# Binding a helix and loop on an MI domain-containing protein

The binder covers a surface where a helix of the target, an MI domain-containing protein, displays hydrophobic side chains beside an acidic loop. In the starting 93-residue minibinder, the N-terminal loop hydrogen-bonds to that loop's backbone, while helices 1 and 4 lie against the target helix.

Target sequence: MESAKEKLSFAFDNSQLIKIIKTFTDEEDVQELGNSIVSKIMDGNEVECVQNYLFEKLGELDIEVEYEDCSSLVSIMKEIYREDEAGGCVFYESIKSSIRN

Starting binder: RERIVITRENFAILSVLLDRAQRIARSPANLRRAARELEAAGYDTEAGHARVGAEFLEEHPGIRPGELSPEQRAMAREMIGKLIEVAVERAAQ

Folding the sequences together gives this model.
Amino acid sequence: MESAKEKLSFAFDNSQLIKIIKTFTDEEDVQELGNSIVSKIMDGNEVECVQNYLFEKLGELDIEVEYEDCSSLVSIMKEIYREDEAGGCVFYESIKSSIRN
Amino acid sequence: RERIVITRENFAILSVLLDRAQRIARSPANLRRAARELEAAGYDTEAGHARVGAEFLEEHPGIRPGELSPEQRAMAREMIGKLIEVAVERAAQ
């Protein structure tokens, strides 16, 4: 069974936004950012706090994105975590099944 | 240093092109076709990466992306990124 950390890392790494970003920037920088986002969500930070951090950090890497796309990604990850805390996995499994290879 | 801008408009286009390029990268025949296209556009390094990838996949049927070395992933990334750039440039004609 996947841990909360593994579920969140999977959702970040396989989001379409992050897949595009990883094609055009250093994979290591994006991986480090992903680890930070996962930690902040697991620490109980609010969606707005985490999405602002994501937006700012991407800007530091010279990556300009729509603020709403950061919000959408963080909201999805936050919902996965809320579900995991409640002992469920239905939302996560639907996200996982929607991801293409 | 090059700035990456992902807008609401180009996100959909980049998503489609990335998905297409990743499918190409899983097919030796399509990788060789992509190598010819990259060569014609002047991108010999990335064409070489595509040809190496085609040979590797033929030698290792069933290999998964997670089983590639960091070097192989970097080569694939560079080739995929260039395919997307070429496709974007052609669409702008």

All structures and outcomes here are computed predictions, not measurements. Mutations are always in the binder, and each mutant is compared with its parent, the best design so far.

## The N-terminal loop and helix 1

What comes of I to L at position 4, a loop residue against target F24 and I63, with L to Y at position 14, against target I20? The mutant ranks higher and becomes the parent. L4 keeps its contacts and adds target I21, and Y14 adds target F24, although binder F11 leaves target D69. Either mutation may fill the hydrophobic patch more fully.

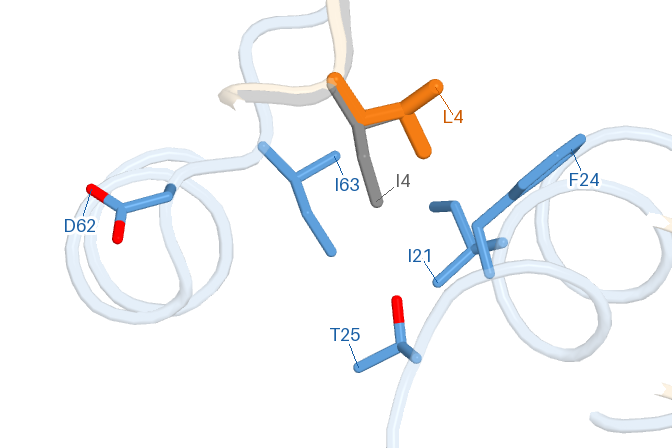
I to L at position 4, with the old side chain gray, the new one orange, and target residues including I21, F24 and I63 blue. Here and below, any dashes link polar atoms that lie close in one sampled model; the description keeps to bonds found in a majority of the models.

How does the design take I to H at position 6, which touches target I20 and V65, with F to H at position 11, which touches target Q16, L17 and I20? It ranks far lower, with no reliable bound arrangement. Polar rings probably suit these largely hydrophobic sites poorly.

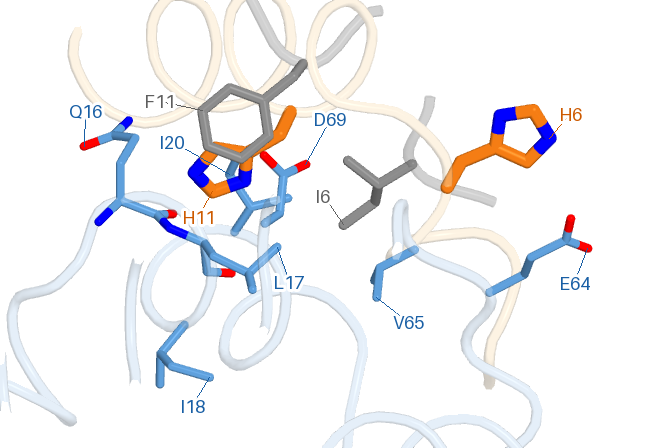
Histidines at positions 6 and 11, overlaid on the parent's pose near target L17, I20 and V65.

Binder L4 meets target I21, F24 and I63, binder L18 meets target K19 and I20, and binder E85 meets target F24. What follows L to F at position 4, L to I at position 18 and E to I at position 85? The modelled interface deteriorates sharply, leaving the binder's placement uncertain. The ring may crowd position 4, though the other mutations could contribute.

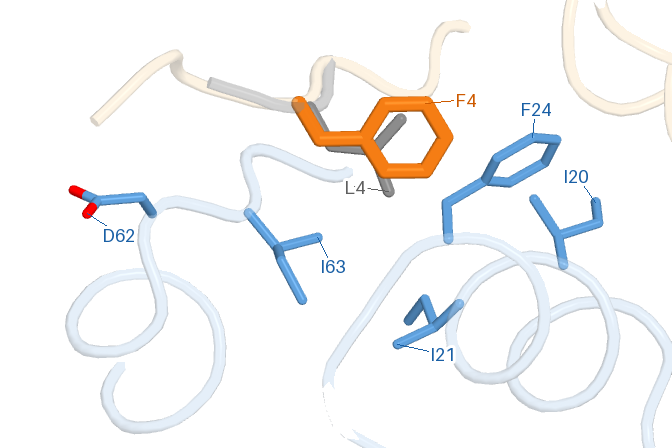
L to F at position 4, beside target I21, F24 and I63.

What about F to H at position 11, facing target Q16, L17 and I20, with E to I at position 85, facing target F24? This pair ranks far worse. I85 keeps its contact, but H11 loses target L17 and binder S15 loses target Q16, suggesting that helix 1 sits less snugly.

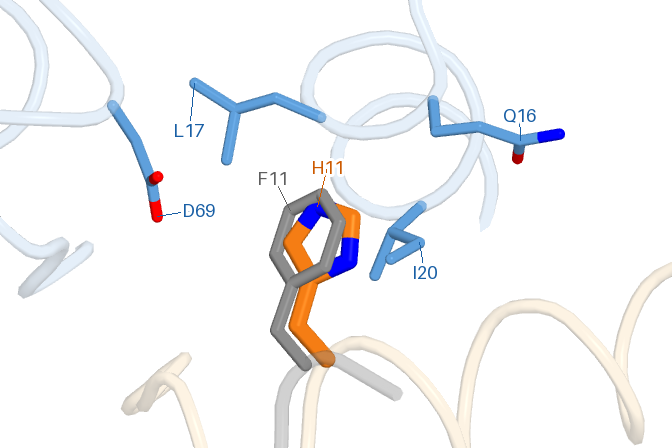
F to H at position 11, beside target Q16, L17 and I20.

Binder V5 rests on target E64, and binder R26 grazes target N101. How do V to G at position 5 and R to H at position 26 fare with F to L at position 11, over target Q16, L17 and I20? They rank far lower, and no dependable complex emerges. Glycine may loosen the loop, while leucine offers less surface than phenylalanine.

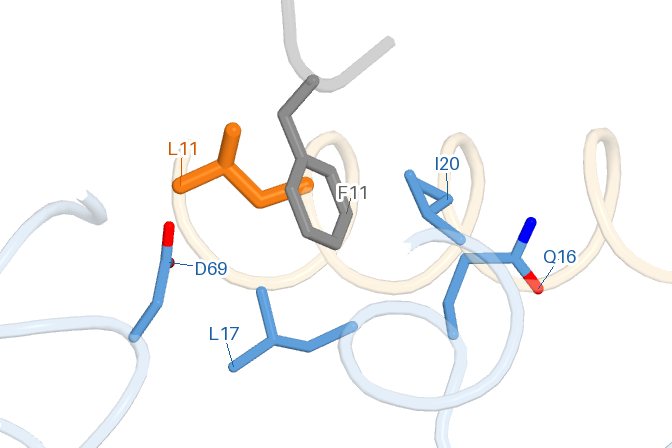
F to L at position 11, overlaid on the parent's pose near target Q16, L17 and I20.

What happens with L to K at position 4, amid target I21, F24 and I63, L to Y at position 18, on target K19 and I20, and P to D at position 70, which has no steady contact? The combination is predicted to be very harmful, and its binding geometry is unresolved. Putting a charge among hydrophobic residues is one plausible cause.

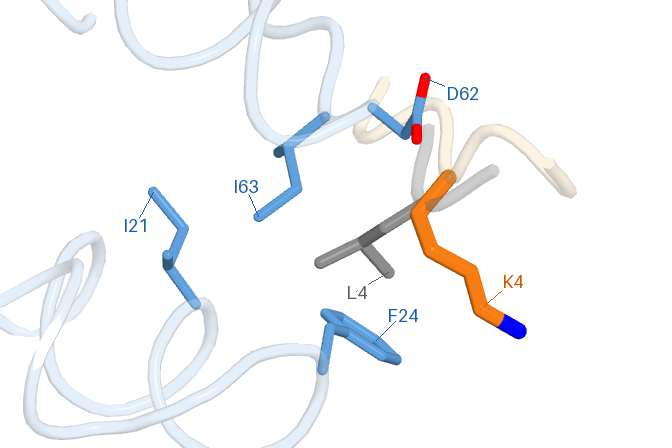
L to K at position 4, beside target I21, F24 and I63.

Binder R1, L4 and E85 all touch target F24, and R1 also hydrogen-bonds to its backbone. Where do R to L at position 1, L to S at position 4 and E to D at position 85 leave the design? It ranks far worse and cannot be placed with confidence. All three side chains shrink, which may uncover the target's ring.

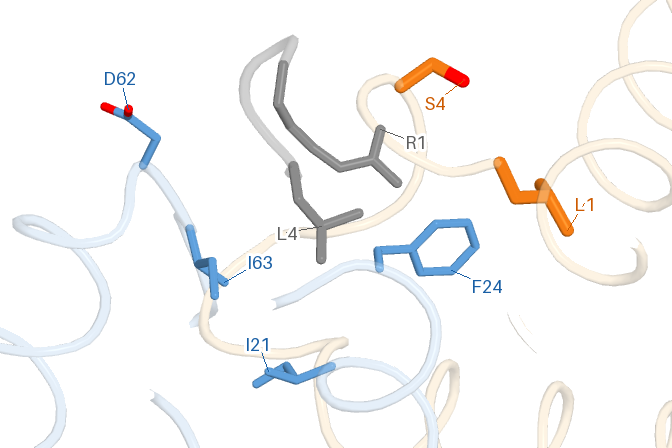
Leucine at position 1 and serine at position 4, overlaid on the parent's pose near target I21, F24 and I63.

## Helix 4 and the acidic rim

Binder V16 and F56 make no lasting target contact, and binder I80 only brushes target T23. What results from V to Q at position 16, F to I at position 56 and I to K at position 80? The mutant ranks better, and all three mutations carry forward. Q16 and I56 remain off the interface and K80 is still marginal, so the contacts do not explain the gain.

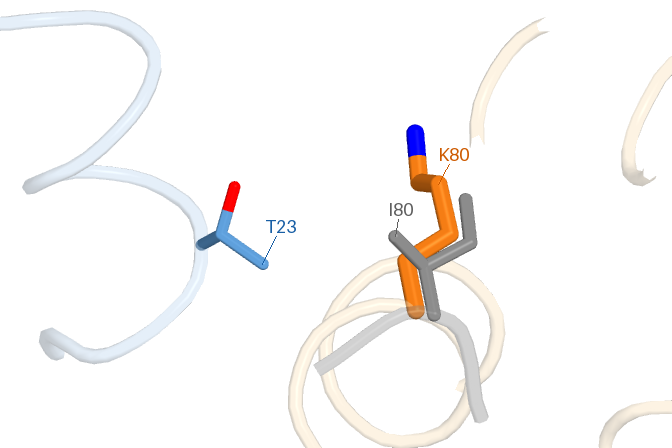
I to K at position 80, beside target T23.

How does this parent respond to L to K at position 4, against target I21, F24 and I63, with R to Q at position 77, salt-bridged to target E27? Its modelled interface deteriorates greatly. K4 keeps its backbone hydrogen bonds but packs only against target F24, and Q77 merely skims the target helix. Binder I6 loses target I20, and the salt bridges from binder positions 8, 73 and 77 disappear. Both packing and charge pairing probably suffer.

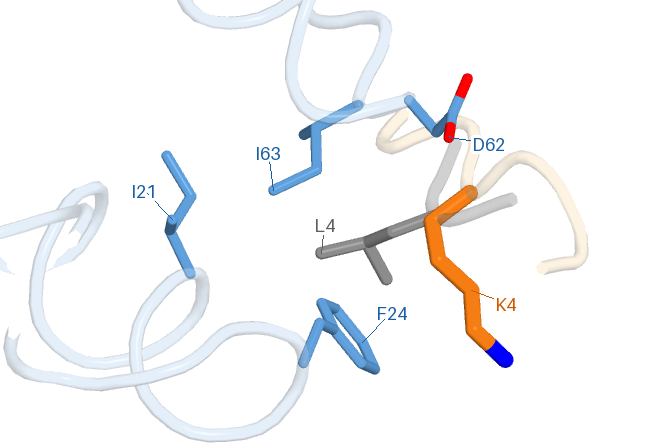
L to K at position 4, with target I21, F24, D62 and I63.

Binder R8 forms a backbone hydrogen bond with target E66 and a salt bridge with target E68, while binder G81 scarcely reaches target T23 and F24. What do R to Q at position 8 and G to S at position 81 do? Together they are predicted to be harmless, ranking about level, and the parent stays. Q8 loses both bonds, but S81 settles against target T23 and F24, and binder L18 and R77 gain target T23 and T25, respectively. Gains and losses may cancel.

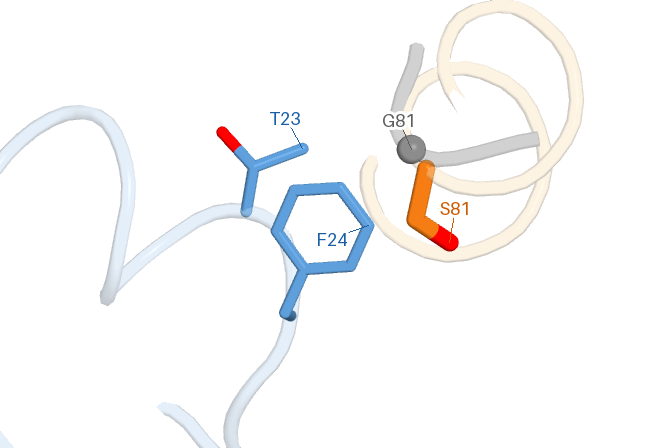
G to S at position 81, beside target T23 and F24.

## The paired loops and their neighbours

Binder R3 lies on target D62 and pairs with target E64, and binder R73 pairs with target E27. What follows R to L at position 3 and R to K at position 73, plus I to V at position 6, against target I20 and V65? The mutant ranks far lower, without a trustworthy docking arrangement. Leucine cannot form a salt bridge and valine fills less space, either of which could matter.

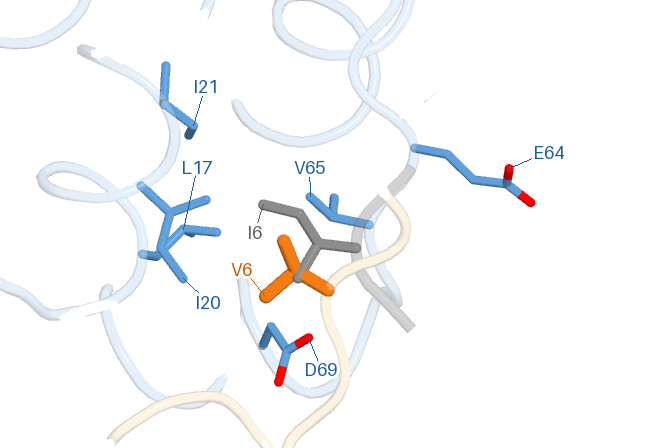
I to V at position 6, beside target I20, E64 and V65.

Binder L4 covers target I21, F24 and I63, binder F11 covers target Q16, L17 and I20, and binder Y14 spans target I20 and F24. How do L to P at position 4, F to M at position 11 and Y to L at position 14 compare? They rank far worse. P4 packs only against target F24 and loses the hydrogen bond to target D62, probably because proline has no amide hydrogen. M11 trades target I20 for D69, and L14 misses target F24.

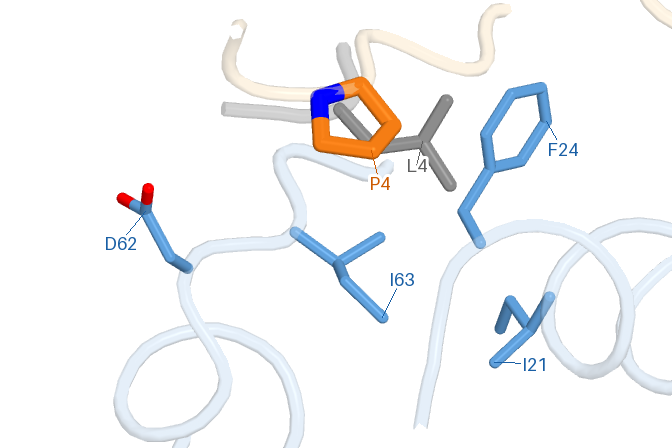
L to P at position 4, beside target F24, D62 and I63.

Binder L4, V5 and I6 run past target I63, E64 and V65, respectively. What if the loop takes L to F at position 4, V to Q at position 5 and I to S at position 6? This is predicted to be very harmful, with no clear binding mode. Extra bulk at position 4 and lost hydrophobic surface at position 6 may both contribute.

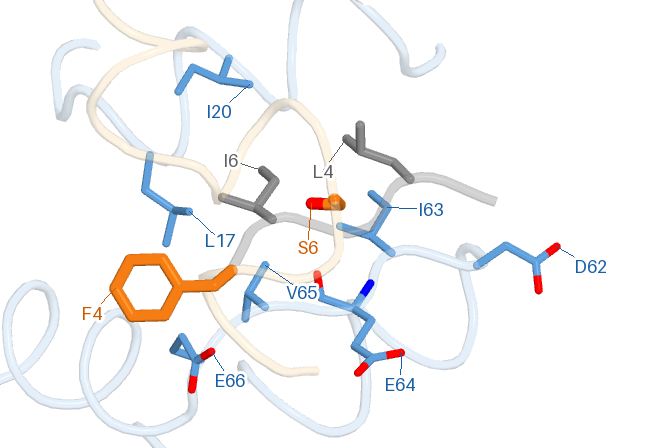
Phenylalanine at position 4 and serine at position 6, overlaid on the parent's pose near target I20, I63 and V65.

And I to Y at position 6, on target I20 and V65, with F to S at position 11, on target Q16, L17 and I20? The pair ranks far lower, and its contacts cannot be assigned reliably. Tyrosine may be too large for one site and serine too small for the other.

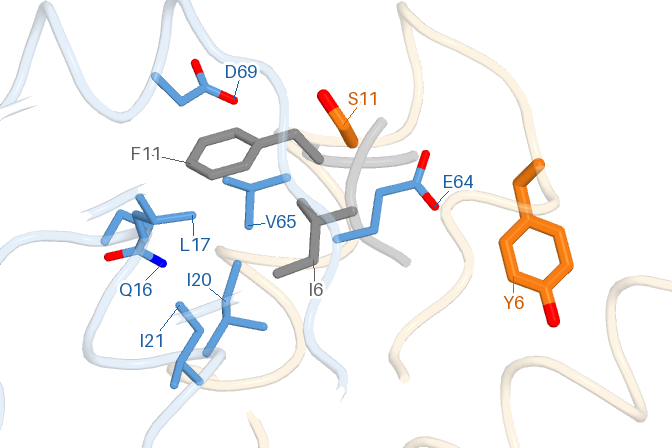
Tyrosine at position 6 and serine at position 11, overlaid on the parent's pose near target L17, I20 and V65.

What is the effect of R to L at position 3, beside target D62 and E64, with L to M at position 4, among target I21, F24 and I63? The modelled interface deteriorates severely, and the binder's position becomes doubtful. Methionine is still hydrophobic, so its shape or the charge lost at position 3 may be responsible.

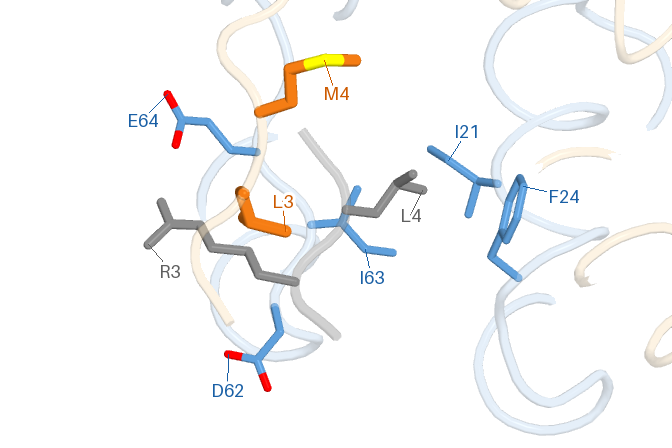
Leucine at position 3 and methionine at position 4, overlaid on the parent's pose near target F24, D62 and E64.

How about I to T at position 6, touching target I20 and V65, with E to R at position 85, touching target F24? The mutant ranks far worse and has no convincing fit. Threonine keeps isoleucine's branching but brings a hydroxyl to a nonpolar site, a likely cost that cannot be separated from the arginine's effect.

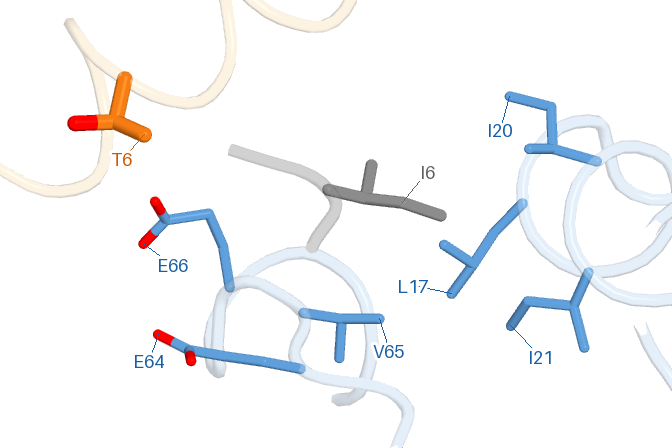
I to T at position 6, overlaid on the parent's pose near target I20 and V65.

## Where the target helix meets helix 4

Binder R3 and R77 form salt bridges with target E64 and E27, respectively, and binder I84 leans on target F24. What comes of R to H at position 3, R to H at position 77 and I to M at position 84? The design ranks far lower. H3 hydrogen-bonds to target D62 and E64, H77 bonds to the backbone of target K22 and T25, and M84 adds target T23. Mostly neutral histidines may be poor substitutes for the lost charge pairs.

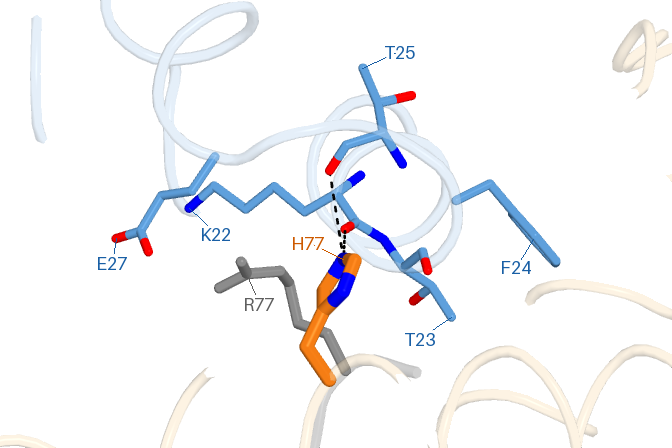
R to H at position 77, beside target K22, T25 and E27.

What about I to L at position 13 and E to Q at position 78, neither in steady contact, with G to A at position 81, which grazes target T23 and F24? The modelled interface improves, and all three are kept. A81 now packs against both target residues, and binder R77 gains target T25. The added methyl plausibly fills a small gap, although L13 and Q78 could help indirectly.

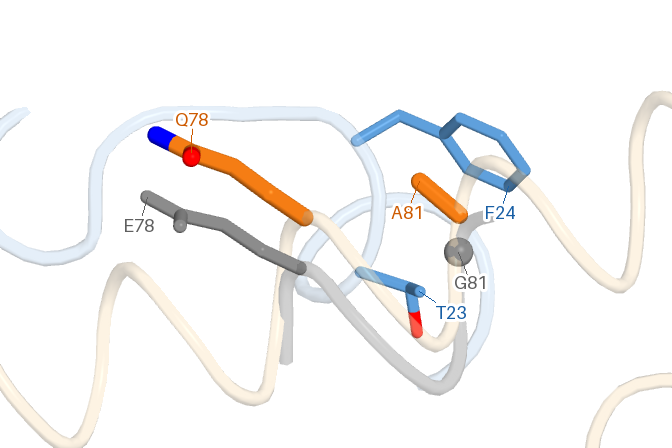
G to A at position 81 and E to Q at position 78, with target T23 and F24.

## The whole interface

This last mutant is the best overall and ranks far higher than the start. Its new residues are L4, L13, Y14, Q16, I56, Q78, K80 and A81.

Final binder: RERLVITRENFALYSQLLDRAQRIARSPANLRRAARELEAAGYDTEAGHARVGAEILEEHPGIRPGELSPEQRAMARQMKAKLIEVAVERAAQ

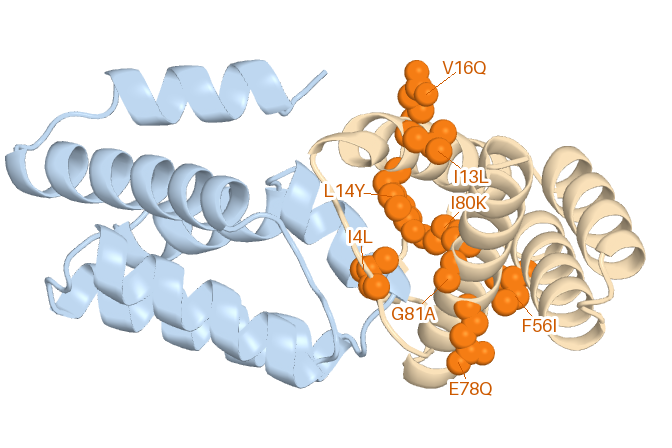
The final complex, with the target pale blue, the binder pale orange and side chains that differ from the start as orange spheres.

The predictions favor a binder loop that pairs its backbone with target D62 and E64 while placing L4 against target I21, F24 and I63, and I6 against target I20 and V65. They also favor aromatic residues at binder positions 11 and 14 over the target helix, a small alanine at position 81, and arginines at positions 3, 73 and 77 facing the acidic rim. The salt bridge at position 8 appears more dispensable.

Every mutant combines mutations, so these preferences are inferences. They argue against polar residues, rings or shorter side chains at positions 4 and 6, against replacing binder F11, and against removing positive charge at positions 3 and 77.